# Single and combined mutations in a nanobody against L-rhamnose mutarotase

The target is L-rhamnose mutarotase from Chitinophagaceae, and the binder is a nanobody (VHH), numbered sequentially along the chain shown.

Target sequence: MRFLNKYLFAFMLLAACRQPVSTKARDVVMVVNLVDDSVKVRQYLAYHQNVWPEVEAGFRKAGYKNIRLYRCERTVVMIVTVPADADLAAMGRTAEAYDPRCGAWNRMMDAYQVGVPGTQPGQKWVQADLFYQFKADTTGTVSRNPAGKAP

Starting binder sequence: QVQLQESGGGLVQTGGSLRLSCKASGRISDFRLIAWSRQAPGKQREFVASIISTDDRTYYSGSVKGRFTVSRDNAKETVYLQMNDLKPEDSAVYYCAATGFFSLFSSIDDADYWGRGTQVTVSS

The two are predicted to dock like this:
């Protein structure tokens, strides 16, 4: 009777099942301006009241964990939560390729979006840099962006 | 897979003109941004000009603005770079590049499609 092999096999299966896969997430902050046209700004917001189901299915297929859009005047801030090891450009391509309506949505949205001041020619969405972070559960330590400096 | 093919490069005297072509094997309207970049020996590749396929907005580097014009012809699935008043410092390999409409990360730096390049040489 092979009781030792049975326990060794079960242990190996347990170890394989417990091998860590990173589930950590990260936030990416993106900024874009809207065109200088109040009618188009209202249309842009109205479209986001009922985002097309195929577009949201594309976001799920690409692996976005959360997408939040904020507006202040003509400026839109998007906070995207992705897997920590995500390739953002590849995710964007995957989402767009999911369904013909994803590309159609992106093409329509492009008509409302322009770059922020100081962006490269033809660029629209830019990633914001983290330069300060406070964590309320930190005792006596201030977290900082490695590139940041205290005043 | 979409391919981009540059043509129209060559040797030209200072003050001369050339027109570069970038022909797509698919539709130019399937891309958001079509751009020209160039690279001289020993230098980093630099942006030259670009065009947005939906509304023909155009952008130019400071070094070429007023001398170069980017345009497109959808019937021929081609983007052009008209280069006038050429200078020796315009000598480089010129590349055509294109990127799609994915709304989160559309930029020149994310171009997925690159041509093989065409040589432009401007003699003194």
């Amino acid at each position: 009777m092979r009781f030792l092999n049975k326990y060794l096999f079960a242990f190996m299966l347990l170890a394989a099942c417990r091998q860590p896969v990173s589930t950590k997430a990260r936030d990416v902050v993106m900024v874009v301006n809207l065109v200088d046209d109040s009618v188009k700004v209202r249309q842009y917001l109205a479209y986001h009241q009922n985002v097309w189901p195929e577009v949201e299915a594309g976001f799920r297929k690409a692996g976005y964990k959360n997408i939040r859009l904020y507006r202040c005047e003509r400026t839109v801030v998007m906070i995207v939560t992705v897997p920590a090891d995500a390739d953002l450009a590849a995710m964007g391509r995957t989402a767009e390729a999911y369904d013909p309506r994803c590309g159609a949505w992106n093409r329509m949205m492009d008509a409302y979006q322009v770059g922020v001041p100081g962006t490269q020619p033809g660029q629209k969405w830019v990633q914001a840099d983290l330069f300060y972070q406070f964590k309320a559960d930190t005792t006596g330590t201030v977290s900082r962006n490695p590139a940041g400096k205290a005043p | 897979q979409v391919q981009l093919q540059e043509s129209g490069g060559g040797l030209v005297q200072t003050g001369g003109s050339l027109r570069l072509s970038c022909k797509a094997s698919g539709r130019i309207s399937d891309f958001r941004l079509i751009a020209w970049s160039r690279q001289a020996p020993g230098k980093q590749r630099e942006f030259v000009a670009s065009i947005i396929s939906t509304d023909d907005r155009t952008y130019y580097s400071g070094s070429v603005k007023g001398r170069f014009t980017v345009s497109r012809d959808n019937a021929k699935e081609t983007v052009y770079l008209q280069m006038n008043d050429l200078k020796p410092e315009d000598s480089a390999v010129y590349y055509c590049a294109a990127t799609g409409f994915f709304s989160l990360f559309s930029s020149i730096d994310d171009a997925d499609y690159w041509g093989r390049g065409t040589q432009v040489t401007v003699s003194s």

Every structure and every outcome below is a model's computed view of the interface, not a laboratory measurement.

## R32Y, L104M

This design changes Arg32 in CDR1 and Leu104 in CDR3. Its affinity for the target is predicted to be lower than that of the starting binder, which remains the best design so far. There, Arg32 forms a salt bridge with target Asp110, hydrogen-bonds to the backbone of Gly122 and lies close to Lys124, while Leu104 lightly contacts Met30, Met78 and Trp125. Neither new side chain is placed with confidence. Tyrosine carries no positive charge to pair with Asp110, a likely handicap, but the two mutations are not separated here.

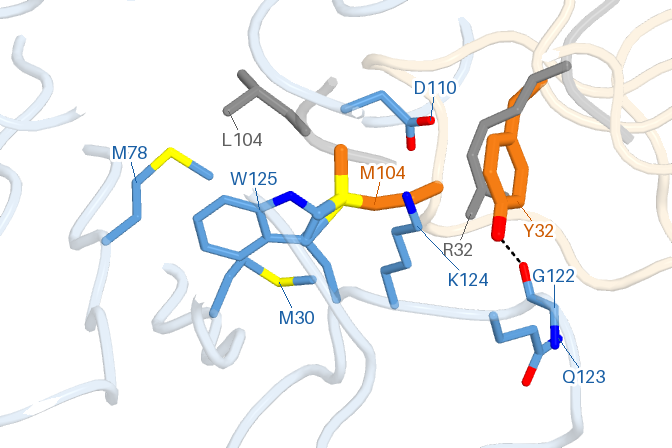
Close-up of R32Y and L104M near target residues Asp110, Gly122, Lys124 and Trp125, with the old side chains gray, the new ones orange and the target's residues blue. Throughout, dashed lines are the polar contacts of just the one model drawn; the text follows the consensus of the predictions, so the two can differ.

## D109N

The mutation is in CDR3. Summed up in a word, its predicted effect is neutral, and the mutation is not carried forward. Asp109 has no steady contact with the target, and Asn109 only grazes target Gln120. Elsewhere, the binder's Phe102 gains a contact with Ala95. The lost negative charge probably matters little because it had no partner on the target.

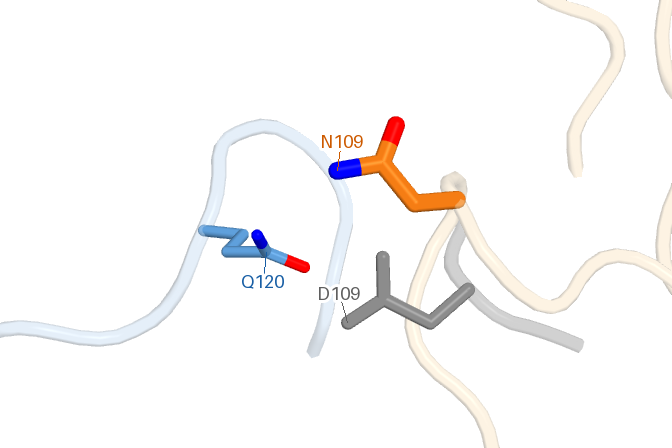
Close-up of D109N, with target residue Gln120.

## T99Y

This mutation is at the start of CDR3. The variant is predicted to bind the target more strongly than the best design so far, and it takes that place. Thr99 has no steady target contact, whereas Tyr99 lies against Gln123 in a target loop. The binder's Leu33, in CDR1, also gains contact with the neighboring Gly122. The larger tyrosine side chain can probably reach a surface that threonine is too small to cover.

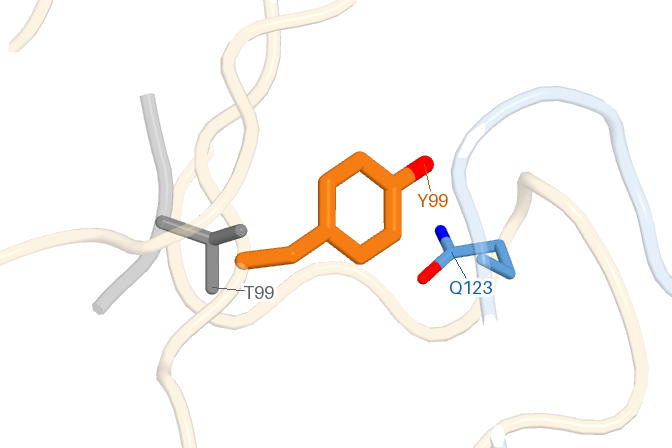
Close-up of T99Y, with target residue Gln123.

## S50Y, F101M

One mutation is in CDR2, the other in CDR3. The variant's predicted grip on the target loosens by a wide margin, so the T99Y design stays the best so far. Ser50 makes only slight contact with target Pro121 and Gly122. Phe101 does more, resting against Asn106, Arg107 and Asp110 on a target helix. Neither replacement is confidently placed. Methionine lacks the flat aromatic ring of Phe101, which may contribute, but Tyr50 could equally be at fault.

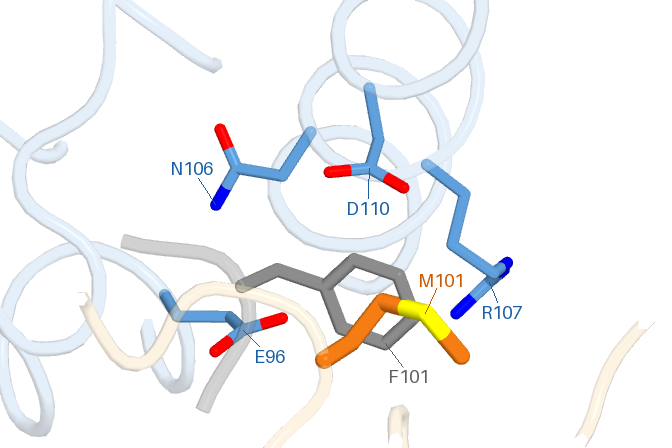
Close-up of F101M, with target residues Glu96, Asn106, Arg107 and Asp110.

## L33M, L104M

This design places methionine in both CDR1 and CDR3. It is predicted to gain affinity and becomes the best design so far. Met33 keeps the contact with target Gly122 but not the one with Gln123. Met104 keeps Met30 and Trp125 and adds Met78, and the backbone of the binder's Ile108 gains a hydrogen bond to Gln120. Methionine's long, flexible side chain may suit the hydrophobic surface around position 104, though the design does not show how much each mutation contributes.

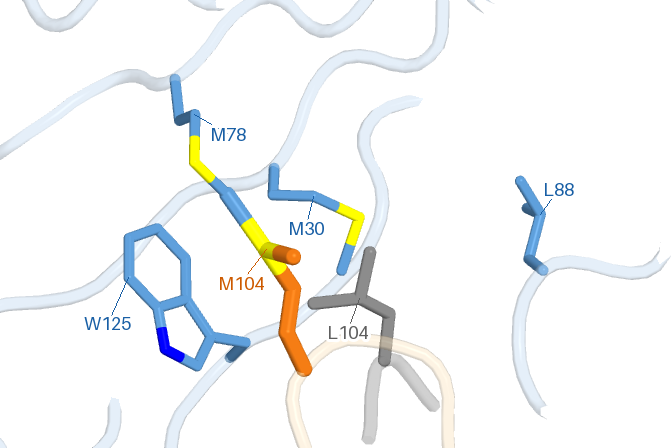
Close-up of L104M, with target residues Met30, Met78, Leu88 and Trp125.

## R32I, Y99D

Here Arg32 is changed again, together with the Tyr99 introduced earlier. The variant's affinity is estimated to be far lower than that of the best design so far, which is kept. Before the change, Arg32 has its salt bridge with target Asp110 and its hydrogen bond to the Gly122 backbone, while Tyr99 makes light contact with Gln123. Neither Ile32 nor Asp99 has a confident position. Isoleucine cannot replace the lost charge, a plausible cause, but the pairing leaves the blame shared.

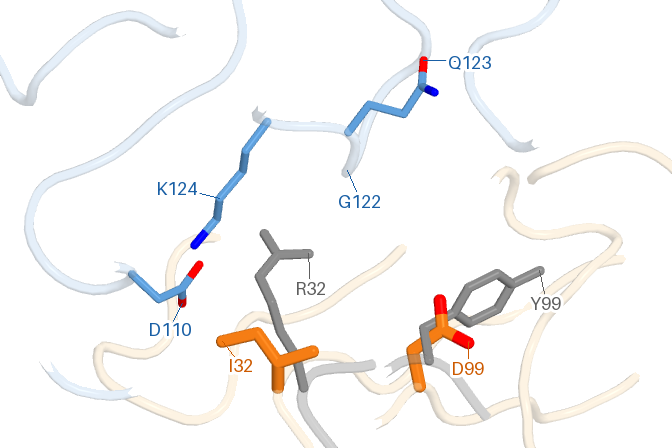
Close-up of R32I and Y99D, with target residues Asp110, Gly122, Gln123 and Lys124.

## R32V

This time the CDR1 arginine is changed alone. In a word, the prediction is worse, and by a large margin; the mutation is dropped. Since nothing else differs, the predicted loss belongs to this position. Arg32 offers a positive charge to target Asp110 and a polar group to the Gly122 backbone. Valine offers neither, which probably outweighs any relief from moving a like charge away from Lys124. No confident placement remains for Val32.

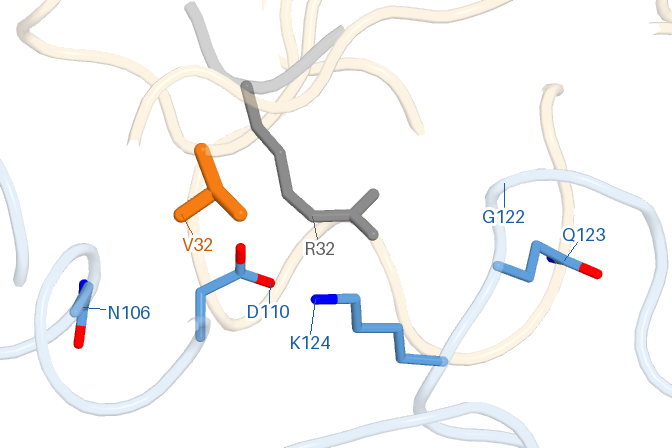
Close-up of R32V, with target residues Asn106, Asp110, Gly122, Gln123 and Lys124.

## S107L

This is a single mutation in CDR3. The variant seems to bind less strongly than the best design so far, according to the prediction, and is set aside. Ser107 sits lightly beside target Gln120 and Gln123, while Leu107 has no steady contact with the target. The backbone hydrogen bond from the binder's Ile108 to Gln120 disappears as well. A bulkier, greasy side chain is probably a poor match for these polar glutamines.

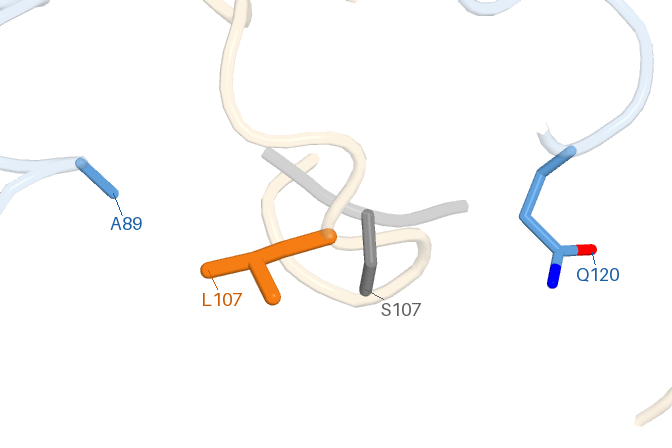
Close-up of S107L, with target residues Ala89 and Gln120.

## F105T, D110I, D112A

Three CDR3 residues change together. The predicted grip on the target tightens, and this becomes the best design so far. The binder also shifts its pose. Phe105 had covered Val28, Met30, Tyr64 and Leu88; Thr105 instead meets Gly92 and Arg93. Asp110, previously without a steady contact, becomes an isoleucine resting on Met30, Leu88 and Ala89. Ala112 loses the salt bridge of Asp112 with Arg93, but its backbone hydrogen-bonds to that residue.

Elsewhere, the binder's Phe102 reaches Phe59, Ser103 reaches Trp125 and Tyr113 reaches Arg93, while Arg32 no longer packs against Asp110 and Ile108 loses its bond to Gln120. Ile110 probably helps by placing a hydrophobic side chain on a hydrophobic patch, but the three effects cannot be separated.

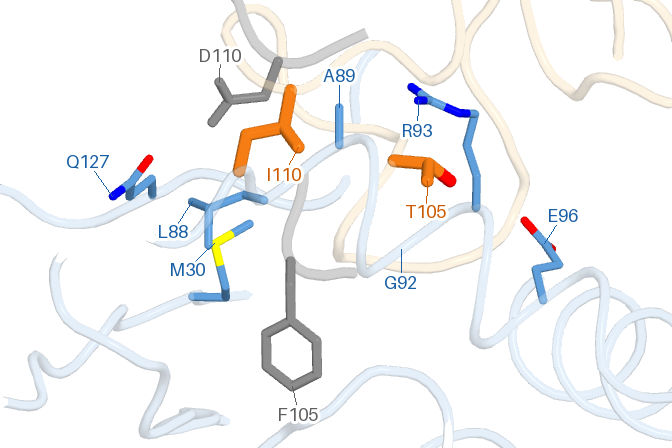
Close-up of F105T and D110I, with the old binder laid onto the new pose and target residues including Met30, Leu88, Ala89, Gly92 and Arg93.

## A111P

This CDR3 mutation is made alone. The variant is predicted to gain affinity, and it is carried forward as the best design so far. The side chain's own contacts do not explain this, since Ala111 and Pro111 both make only marginal contact with target Ala89. The differences appear elsewhere: the binder's Phe102 gains contacts with Ala95 and Glu96, and Ser107 gains one with Val126. Proline restricts the backbone, so it may favor a useful loop shape.

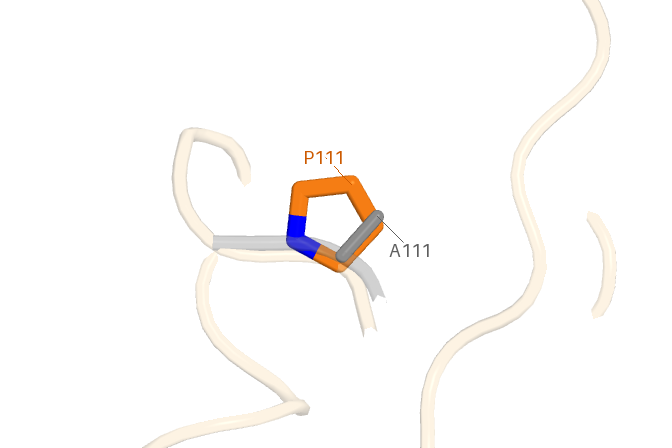
Close-up of A111P, where no target residue is close enough to be drawn.

## R32W, S106R, Y113R

This design combines one CDR1 mutation with two in CDR3. Its affinity is estimated to be far lower than that of the best design so far, which stands. Arg32 still has its salt bridge with target Asp110 and its bond to the Gly122 backbone, Ser106 lightly meets Gln123 and Trp125, and Tyr113 lies against Arg93. None of the three replacements is confidently placed. Arg113 would bring a positive charge towards the target's own Arg93, a possible source of repulsion, but no single mutation can be blamed.

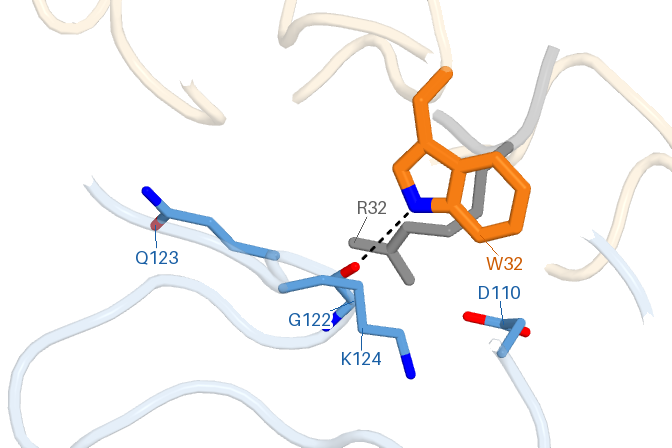
Close-up of R32W, with target residues Asp110, Gly122, Gln123 and Lys124.

## I34M, S106G, I108V

One mutation is in CDR1 and two are in CDR3. In a word, the prediction is better, and this becomes the best design so far. Position 34 has no steady target contact before or after, and position 106 stays lightly placed near Gln123 and Trp125. Val108 keeps Gln120 and Gln123, adds Val126, and exchanges a backbone bond to Gln123 for a backbone-to-backbone bond with Trp125.

The binder's Asp30 backbone now bonds to Arg107, Met104 reaches Val80 and Ser107 reaches Trp125. In exchange, Phe101 loses its backbone bond to Glu96, Phe102 loses Ala95 and Met104 loses Met30. The new contacts around position 108 may account for part of the gain, but the share of each mutation is unknown.

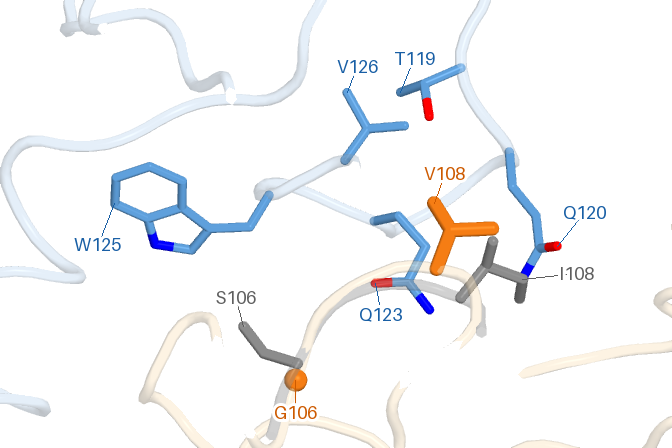
Close-up of I108V and S106G, with target residues Thr119, Gln120, Gln123, Trp125 and Val126.

## I28L, T105W

The mutations fall in CDR1 and CDR3. The variant is predicted to bind far less strongly than the best design so far, and neither mutation is kept. Position 28 has no steady target contact in either form. Thr105 touches Gly92 and Arg93 and hydrogen-bonds to Glu96, whereas Trp105 retains only Gly92. Contacts from the binder's Asp30 to Arg107, Met33 to Gln123 and Phe47 to Gln120 are also lost. Tryptophan is probably too bulky for this spot in the current pose, though I28L is not excluded as a contributor.

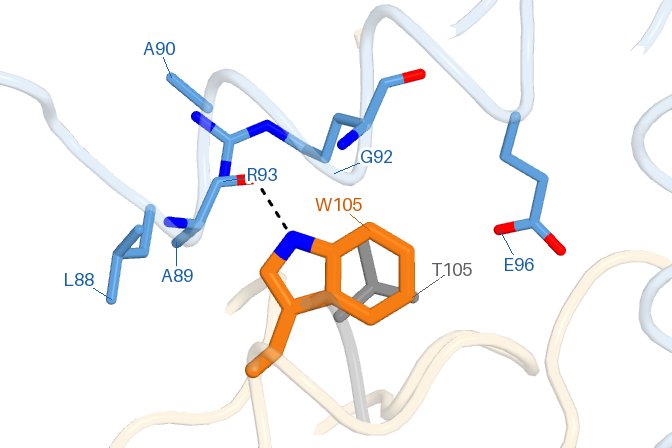
Close-up of T105W, with target residues Leu88, Ala89, Gly92, Arg93 and Glu96.

## I110V

This mutation trims one CDR3 side chain. The predicted grip on the target neither tightens nor loosens, and Ile110 is retained. Both residues rest on target Leu88 and Ala89. The binder's Met104 and Ser107 each gain contact with Met30, without a clear predicted benefit. Valine is only slightly smaller than isoleucine and equally hydrophobic, which probably explains the similarity.

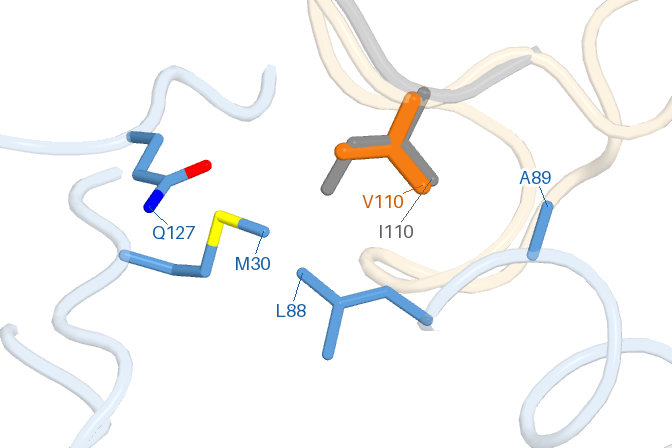
Close-up of I110V, with target residues Met30, Leu88, Ala89 and Gln127.

## M104I

The last design changes CDR3 position 104 alone. The variant is predicted to lose affinity, so the mutation is rejected. Met104 lies against target Val28 and Val80, while Ile104 turns to Leu88 and Gly92. The binder's Phe102 loses Glu96, Thr105 loses Arg93, and a backbone bond to Arg107 passes from Asp30 to Ser29. Isoleucine is equally greasy but shorter and stiffer, so it probably cannot follow this surface as well.

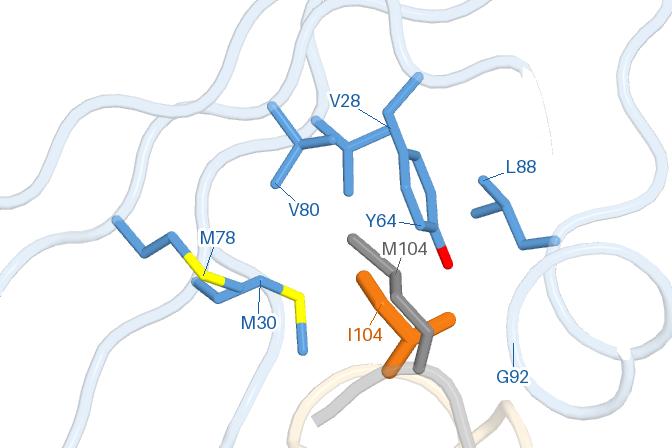
Close-up of M104I, with target residues Val28, Val80, Leu88 and Gly92.

## The final design

The best design overall is the one completed by I34M, S106G and I108V, predicted to bind far more strongly than the starting binder.

Final binder sequence: QVQLQESGGGLVQTGGSLRLSCKASGRISDFRMMAWSRQAPGKQREFVASIISTDDRTYYSGSVKGRFTVSRDNAKETVYLQMNDLKPEDSAVYYCAAYGFFSMTGSVDIPAYWGRGTQVTVSS

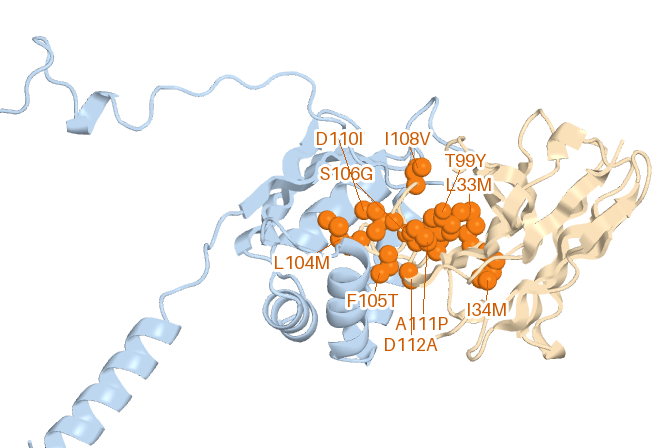
The whole final complex, with the target pale blue, the binder pale orange and the side chains that differ from the start shown as orange spheres.

## What this target wants from a binder

The predictions favor a positively charged arginine at position 32, beside target Asp110 and the Gly122 backbone. All four uncharged replacements fare worse, and R32V shows the loss without any other mutation. They also favor tyrosine at position 99, against Gln123.

In CDR3, the hydrophobic strands and the helix around Leu88 call for greasy side chains: flexible methionine at 104 rather than isoleucine, and isoleucine or valine at 110. Phe101 and Phe102 cover the neighboring helices, though replacing Phe101 was tested only alongside S50Y. Near Gln120, Gln123 and Trp125, a small polar serine at 107 is preferred to leucine.

At 105, threonine suits the final pose beside Arg93 and Glu96, and tryptophan is best avoided, with the doubt that I28L accompanied it. Added positive charge facing Arg93 is also a suspected, unisolated risk. Pro111 is favored even though it scarcely meets the target, a reminder that a loop residue may matter through its neighbors.